Biochemist: The target is the UPF0102 protein CMI26_00155 from an Opitutae bacterium, possibly just one domain of it: MALKSWLDQTLLQRFIESIYWRIIGLSNDANRAERGRYGEWLSCRFLKGKGYYVLFANWRNPKDRRDEIDLICKDKEVLVFVEVRARSTSSLVSGYDSLTPRKRRALLRACKSYLNQRKQRPKHFRLDIIEVDLPAGTEGKPEIFHHENIALFPHRFH

The starting design is a 90-residue minibinder: MEDFTEEELKEILDFVNNLSDEFKEKLPEIIKEVKNKSGSGSKKIEIPLSDDLVVYVEAYNDKDDEDNFIYLKAIFYSKKTKKKFEVDLD

The predicted pose of the binder on its target:
């Protein structure tokens, strides 16, 4: 087989999963990793339905693979970084408070890296959080909670 | 519903569960082809699933400077009903 290992396997996996999820939905016995990929897939579809243009899913900084961003999109002229998360608790947690300081610092570094690698720096950009609530094996539909413009960037960075 | 019959949906799922070696080789090739174009472009693979059902797998590269923005799509088409069922793969 002359296919490149990680890219070809990831591509085939996404191909299979996307078609299956579109027709059937998430399997009742899906493991945590599949549930995470499903949530990201739903988020991407949700944003496309809102008219966003998705530039990257699962972006990694080519200069430092530790820098990751779940989705990078455009809402008209605004560049939108998106962090996708499972709902962490039933009633008390919102997307605004779900990020630890360590995660915020890591996300800020990743977003800065992306911005600094653009030939033309985007004039307007923001962070959004999407929370995905996936029902466990019941008839409930997935729910998407979109929290726009979460504070991440220092004032003078704009 | 997507206006596809239960039989047609079964044929689609059978295709997904039994991807051919030819398809597995061709998909990376069309992605490479669109990356090698001087600008934005697309390339499709046509795969007949039955006499009345075909899938088109499209790779589109929306190129910007040195960045490649690869989009994959599967388009299932019923020749019998003239209906389409599209799936974005990322």

How does it sit?

Structural biologist: Two binder helices and the face of its sheet gather around the target's helical L11, F15, I19 and I23. Binder F69 and Y71 also reach the target strand running from Y53 to F56. All structures and binding effects here are computed, with nothing measured.

Biochemist: What does L13P do, in the binder's first helix?

Structural biologist: The modelled interface deteriorates. Leucine touches target I23 and I24, whereas proline keeps only I24, and the pose shifts. Proline lacks a backbone NH, so it probably disturbs the helix too.

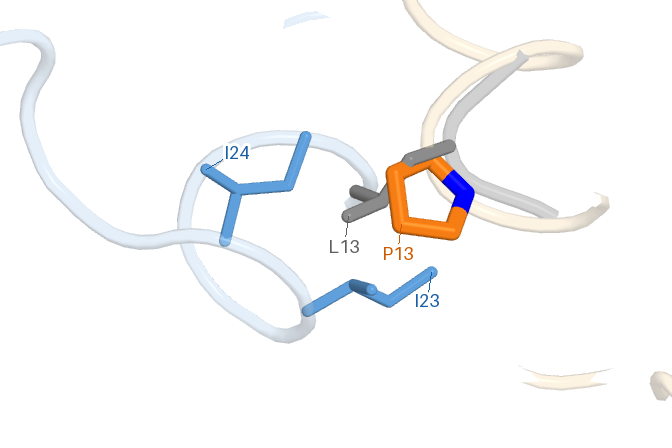
L13P beside target I23 and I24, with the old binder laid onto the new pose, the old side chain gray, the new orange and target residues blue. Throughout, dashed lines are the polar contacts of just the one model drawn; the text counts only contacts that most of the models share.

Biochemist: And F76L, in the third strand?

Structural biologist: That candidate is predicted to bind far more weakly. Phenylalanine rests on target I19, and with leucine no reliable pose emerges. Being hydrophobic is apparently not enough here.

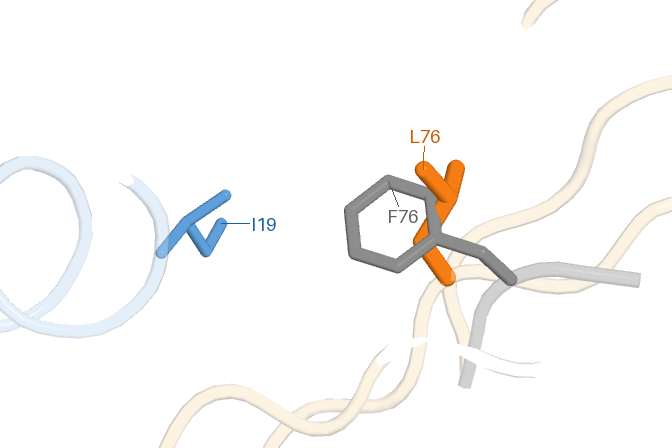
F76L near target I19, with the variant laid onto the earlier design's pose.

Biochemist: What about F76R with D90Y, at the C-terminus?

Structural biologist: The modelled interface deteriorates sharply, again with no dependable pose. Binder D90 only grazes the target, while arginine replaces the ring against target I19 with a charge. I suspect the lost ring, given F76L, though these two mutations aren't separated.

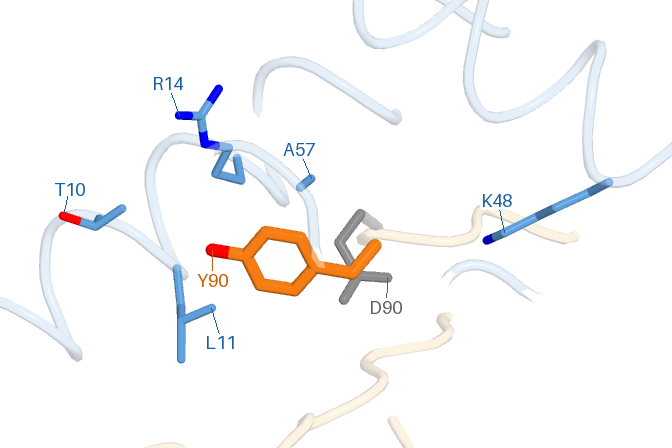
D90Y with target T10, L11, R14, K48 and A57.

Biochemist: Next is P28A in the second helix, with L89A in the tail.

Structural biologist: This pair is predicted to bind more tightly and becomes the incumbent. Position 28 trades target D8 for L3, and position 89 trades target F15 for R14. Binder K24 and L27 also pick up target L7. Alanine may steady the helix or relieve crowding at the tail, but neither mutation can claim the credit alone.

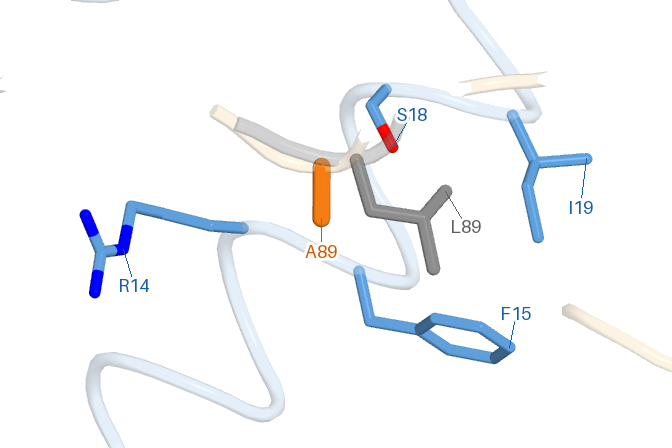
L89A with target R14, F15, S18 and I19.

Biochemist: On that background, E86D in the fourth strand plus A89E?

Structural biologist: Predicted binding is essentially unchanged, so the incumbent stays. Position 86 still just brushes the target. In a shifted pose, position 89 leaves target R14 and hydrogen-bonds to R22 through the backbone. The gains and losses seem to cancel.

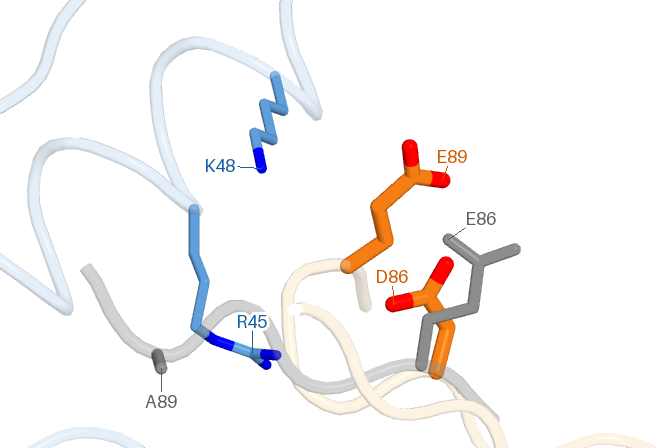
A89E and E86D with target R45 and K48, the old binder laid onto the new pose.

Biochemist: How about L72I and F85Y, both in the sheet?

Structural biologist: Together they make the modelled interface deteriorate greatly. Isoleucine keeps target F15 but loses L11. Tyrosine retains target R22 and adds a hydrogen bond to it, but loses I23. Either loss of hydrophobic packing could be responsible.

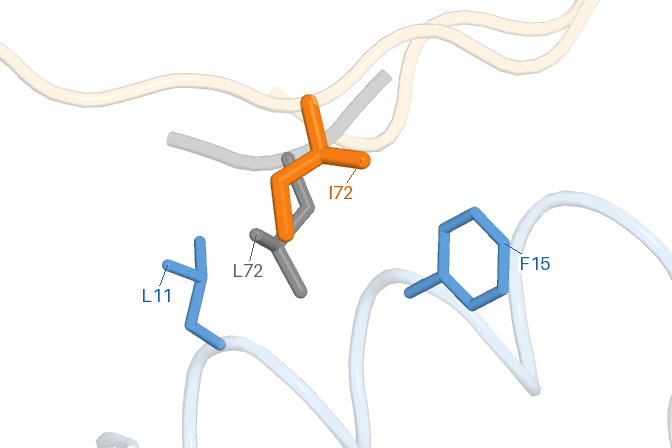
L72I beside target L11 and F15.

Biochemist: What happens with A74V, in the third strand?

Structural biologist: Weaker binding is predicted. Valine touches target F15 and I19 just as alanine does, so the contacts offer little explanation. The space may be too tight for a branched side chain.

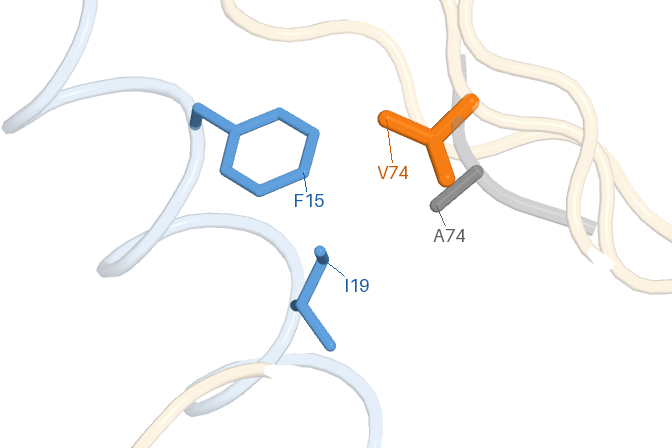
A74V beside target F15 and I19.

Biochemist: And A74Y?

Structural biologist: The modelled interface deteriorates severely. Tyrosine keeps target F15 but loses I19, and binder K24 and L27 let go of target L7. Both substitutions suggest that position 74 has little room.

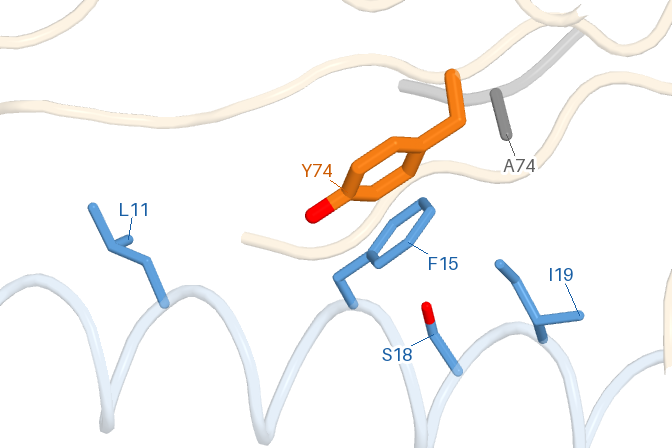
A74Y with target L11, F15, S18 and I19.

Biochemist: Back at the tail, what does A89S do?

Structural biologist: The modelled interface improves, making this the incumbent. Serine lies against target R14 as alanine does, and a small polar group plausibly suits that charged neighbor. The new contacts are elsewhere: binder D64 hydrogen-bonds to target Y114, D65 to the backbone of target K119, and D67 meets target F56. How serine would bring that about is unclear.

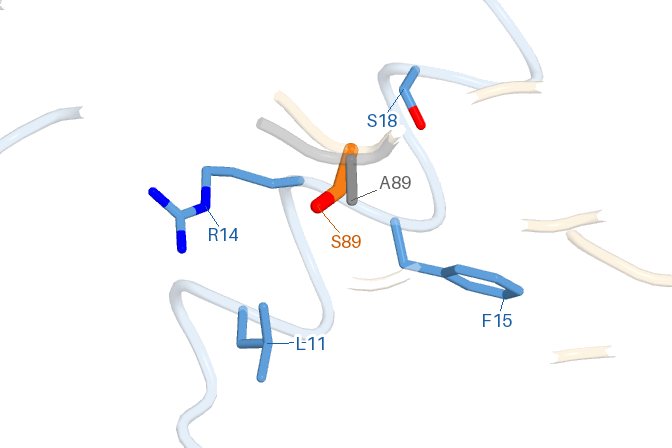
A89S with target L11, R14, F15 and S18.

Biochemist: Then D64F, in the second strand?

Structural biologist: It is predicted to bind more tightly and is carried forward. Aspartate touches target F56, hydrogen-bonds to Y114 and forms a salt bridge with R118. Phenylalanine gives those up to lie on target L55, while binder F69 gains target V54. Covering this hydrophobic strand probably outweighs the polar losses, especially as binder D65 and D67 pair with target R118.

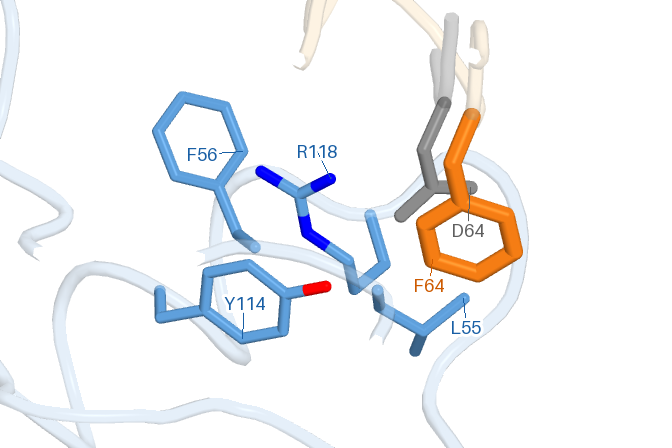
D64F with target L55, F56, Y114 and R118.

Biochemist: What of L27V in the second helix, with D65S in a loop?

Structural biologist: A large drop in affinity is predicted. The pose shifts, and position 27 moves from target L7 to L12 and F15. Serine makes no lasting contact, losing aspartate's salt bridge to target R118 and its hold on K119. Valine is also a poorer helix former, so both mutations may contribute.

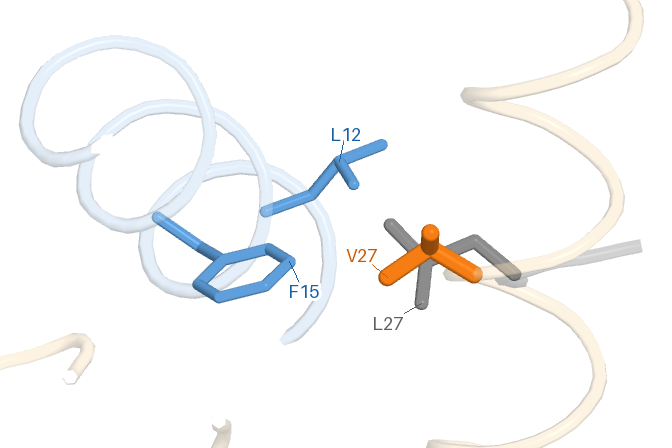
L27V beside target L12 and F15, with the old binder laid onto the new pose.

Biochemist: And D65G by itself?

Structural biologist: The modelled interface deteriorates. Glycine likewise loses target R118 and K119, with no other contacts changing. That points to the aspartate being useful against this basic loop.

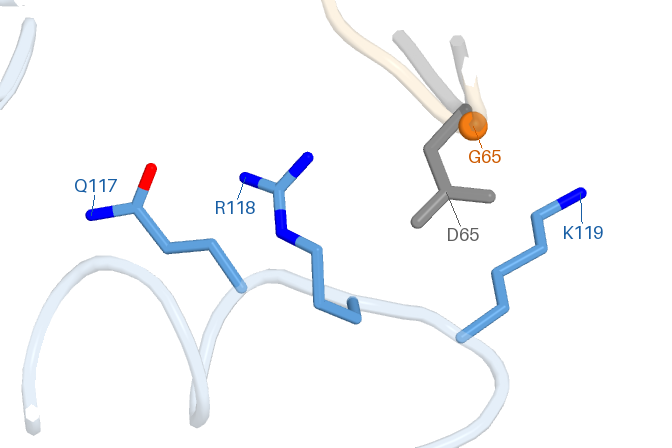
D65G with target Q117, R118 and K119.

Biochemist: How does F69M fare, in the third strand?

Structural biologist: It is predicted to bind much more weakly. The ring spans target V54, L55, F56 and A57, while methionine reaches only F56. Binder D65 also loses target R118 and K119, and new salt bridges elsewhere don't compensate. A broad, rigid ring seems to suit this strand better than a flexible chain.

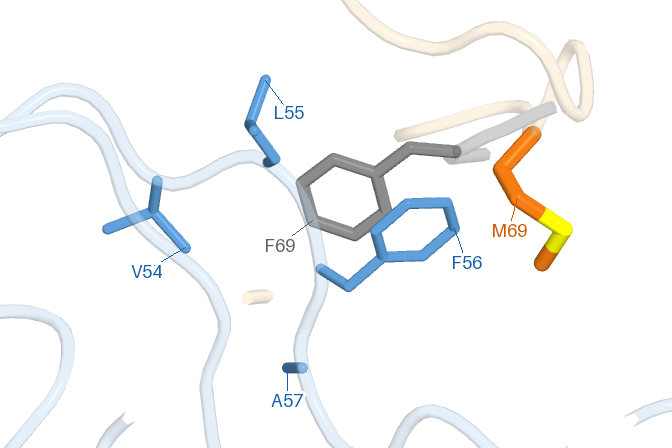
F69M with target V54, L55, F56 and A57.

Biochemist: What about V87N, in the fourth strand?

Structural biologist: Here the modelled interface deteriorates. Valine nestles among target S18, I19, R22 and W41. Asparagine hydrogen-bonds to S18 and, through the backbone, to W41, but no longer packs against R22 or W41. Neighboring binder D88 loses its links to target W41 and K48. The new bonds apparently cannot replace valine's fit.

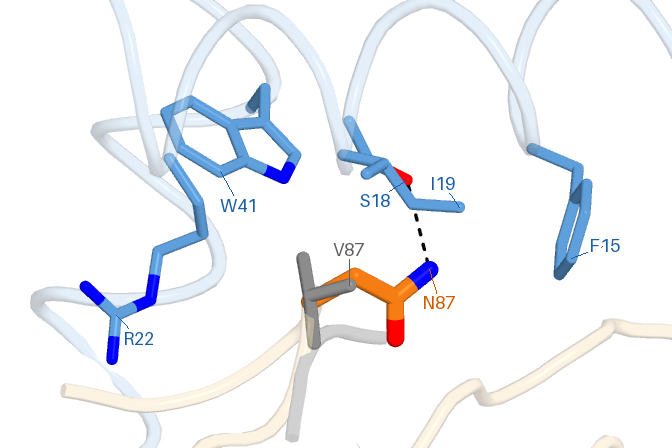
V87N with target F15, S18, I19, R22 and W41.

Biochemist: And S89I, in the tail?

Structural biologist: The prediction is weaker binding. Isoleucine keeps target R14 and adds F15, but binder F64 loses target L55, and F69 loses target V54 and A57. Hydrophobic bulk here may lever the binder away from that strand.

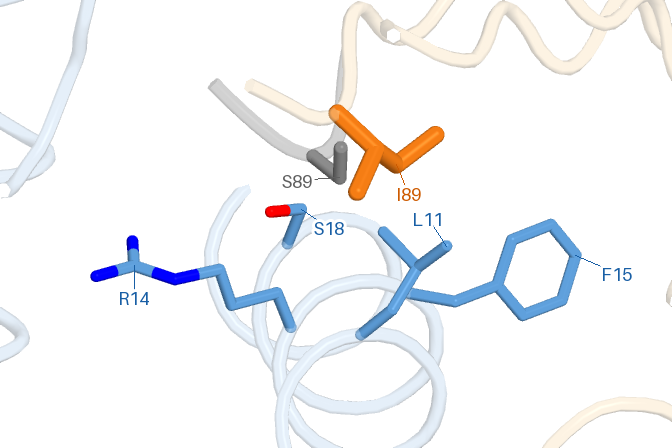
S89I with target L11, R14, F15 and S18.

Biochemist: Which design comes out best overall?

Structural biologist: The one carrying P28A, D64F and L89S. Its modelled interface is confident and greatly improved over the start. Its sequence is: MEDFTEEELKEILDFVNNLSDEFKEKLAEIIKEVKNKSGSGSKKIEIPLSDDLVVYVEAYNDKFDEDNFIYLKAIFYSKKTKKKFEVDSD

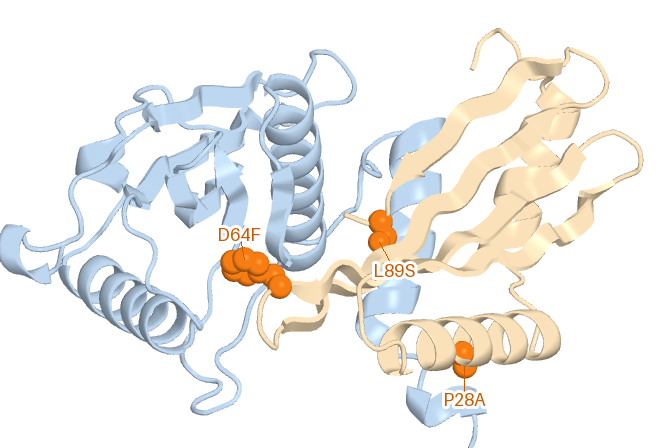
The whole final complex, with the target pale blue, the binder pale orange and side chains that differ from the start as orange spheres.

Biochemist: So what does this target want from a binder?

Structural biologist: The predictions favor a closely fitted hydrophobic surface around the target's L11-to-I24 helix: leucine at binder position 13, alanine at 74, phenylalanine at 76 and valine at 87. Binder L27, A28, L72 and F85 are sensible to keep, though they are only varied in pairs. Against the target's V54-to-A57 strand, the predictions favor phenylalanines at binder 64 and 69, with aspartate at 65 facing target R118 and K119. At binder 89, beside target R14, small polar serine does best.

They disfavor proline at binder 13, added bulk at 74, a large hydrophobic group at 89, removing the charge at 65 and giving up the rings at 69 or 76. They also disfavor trading snug packing for hydrogen bonds at 87.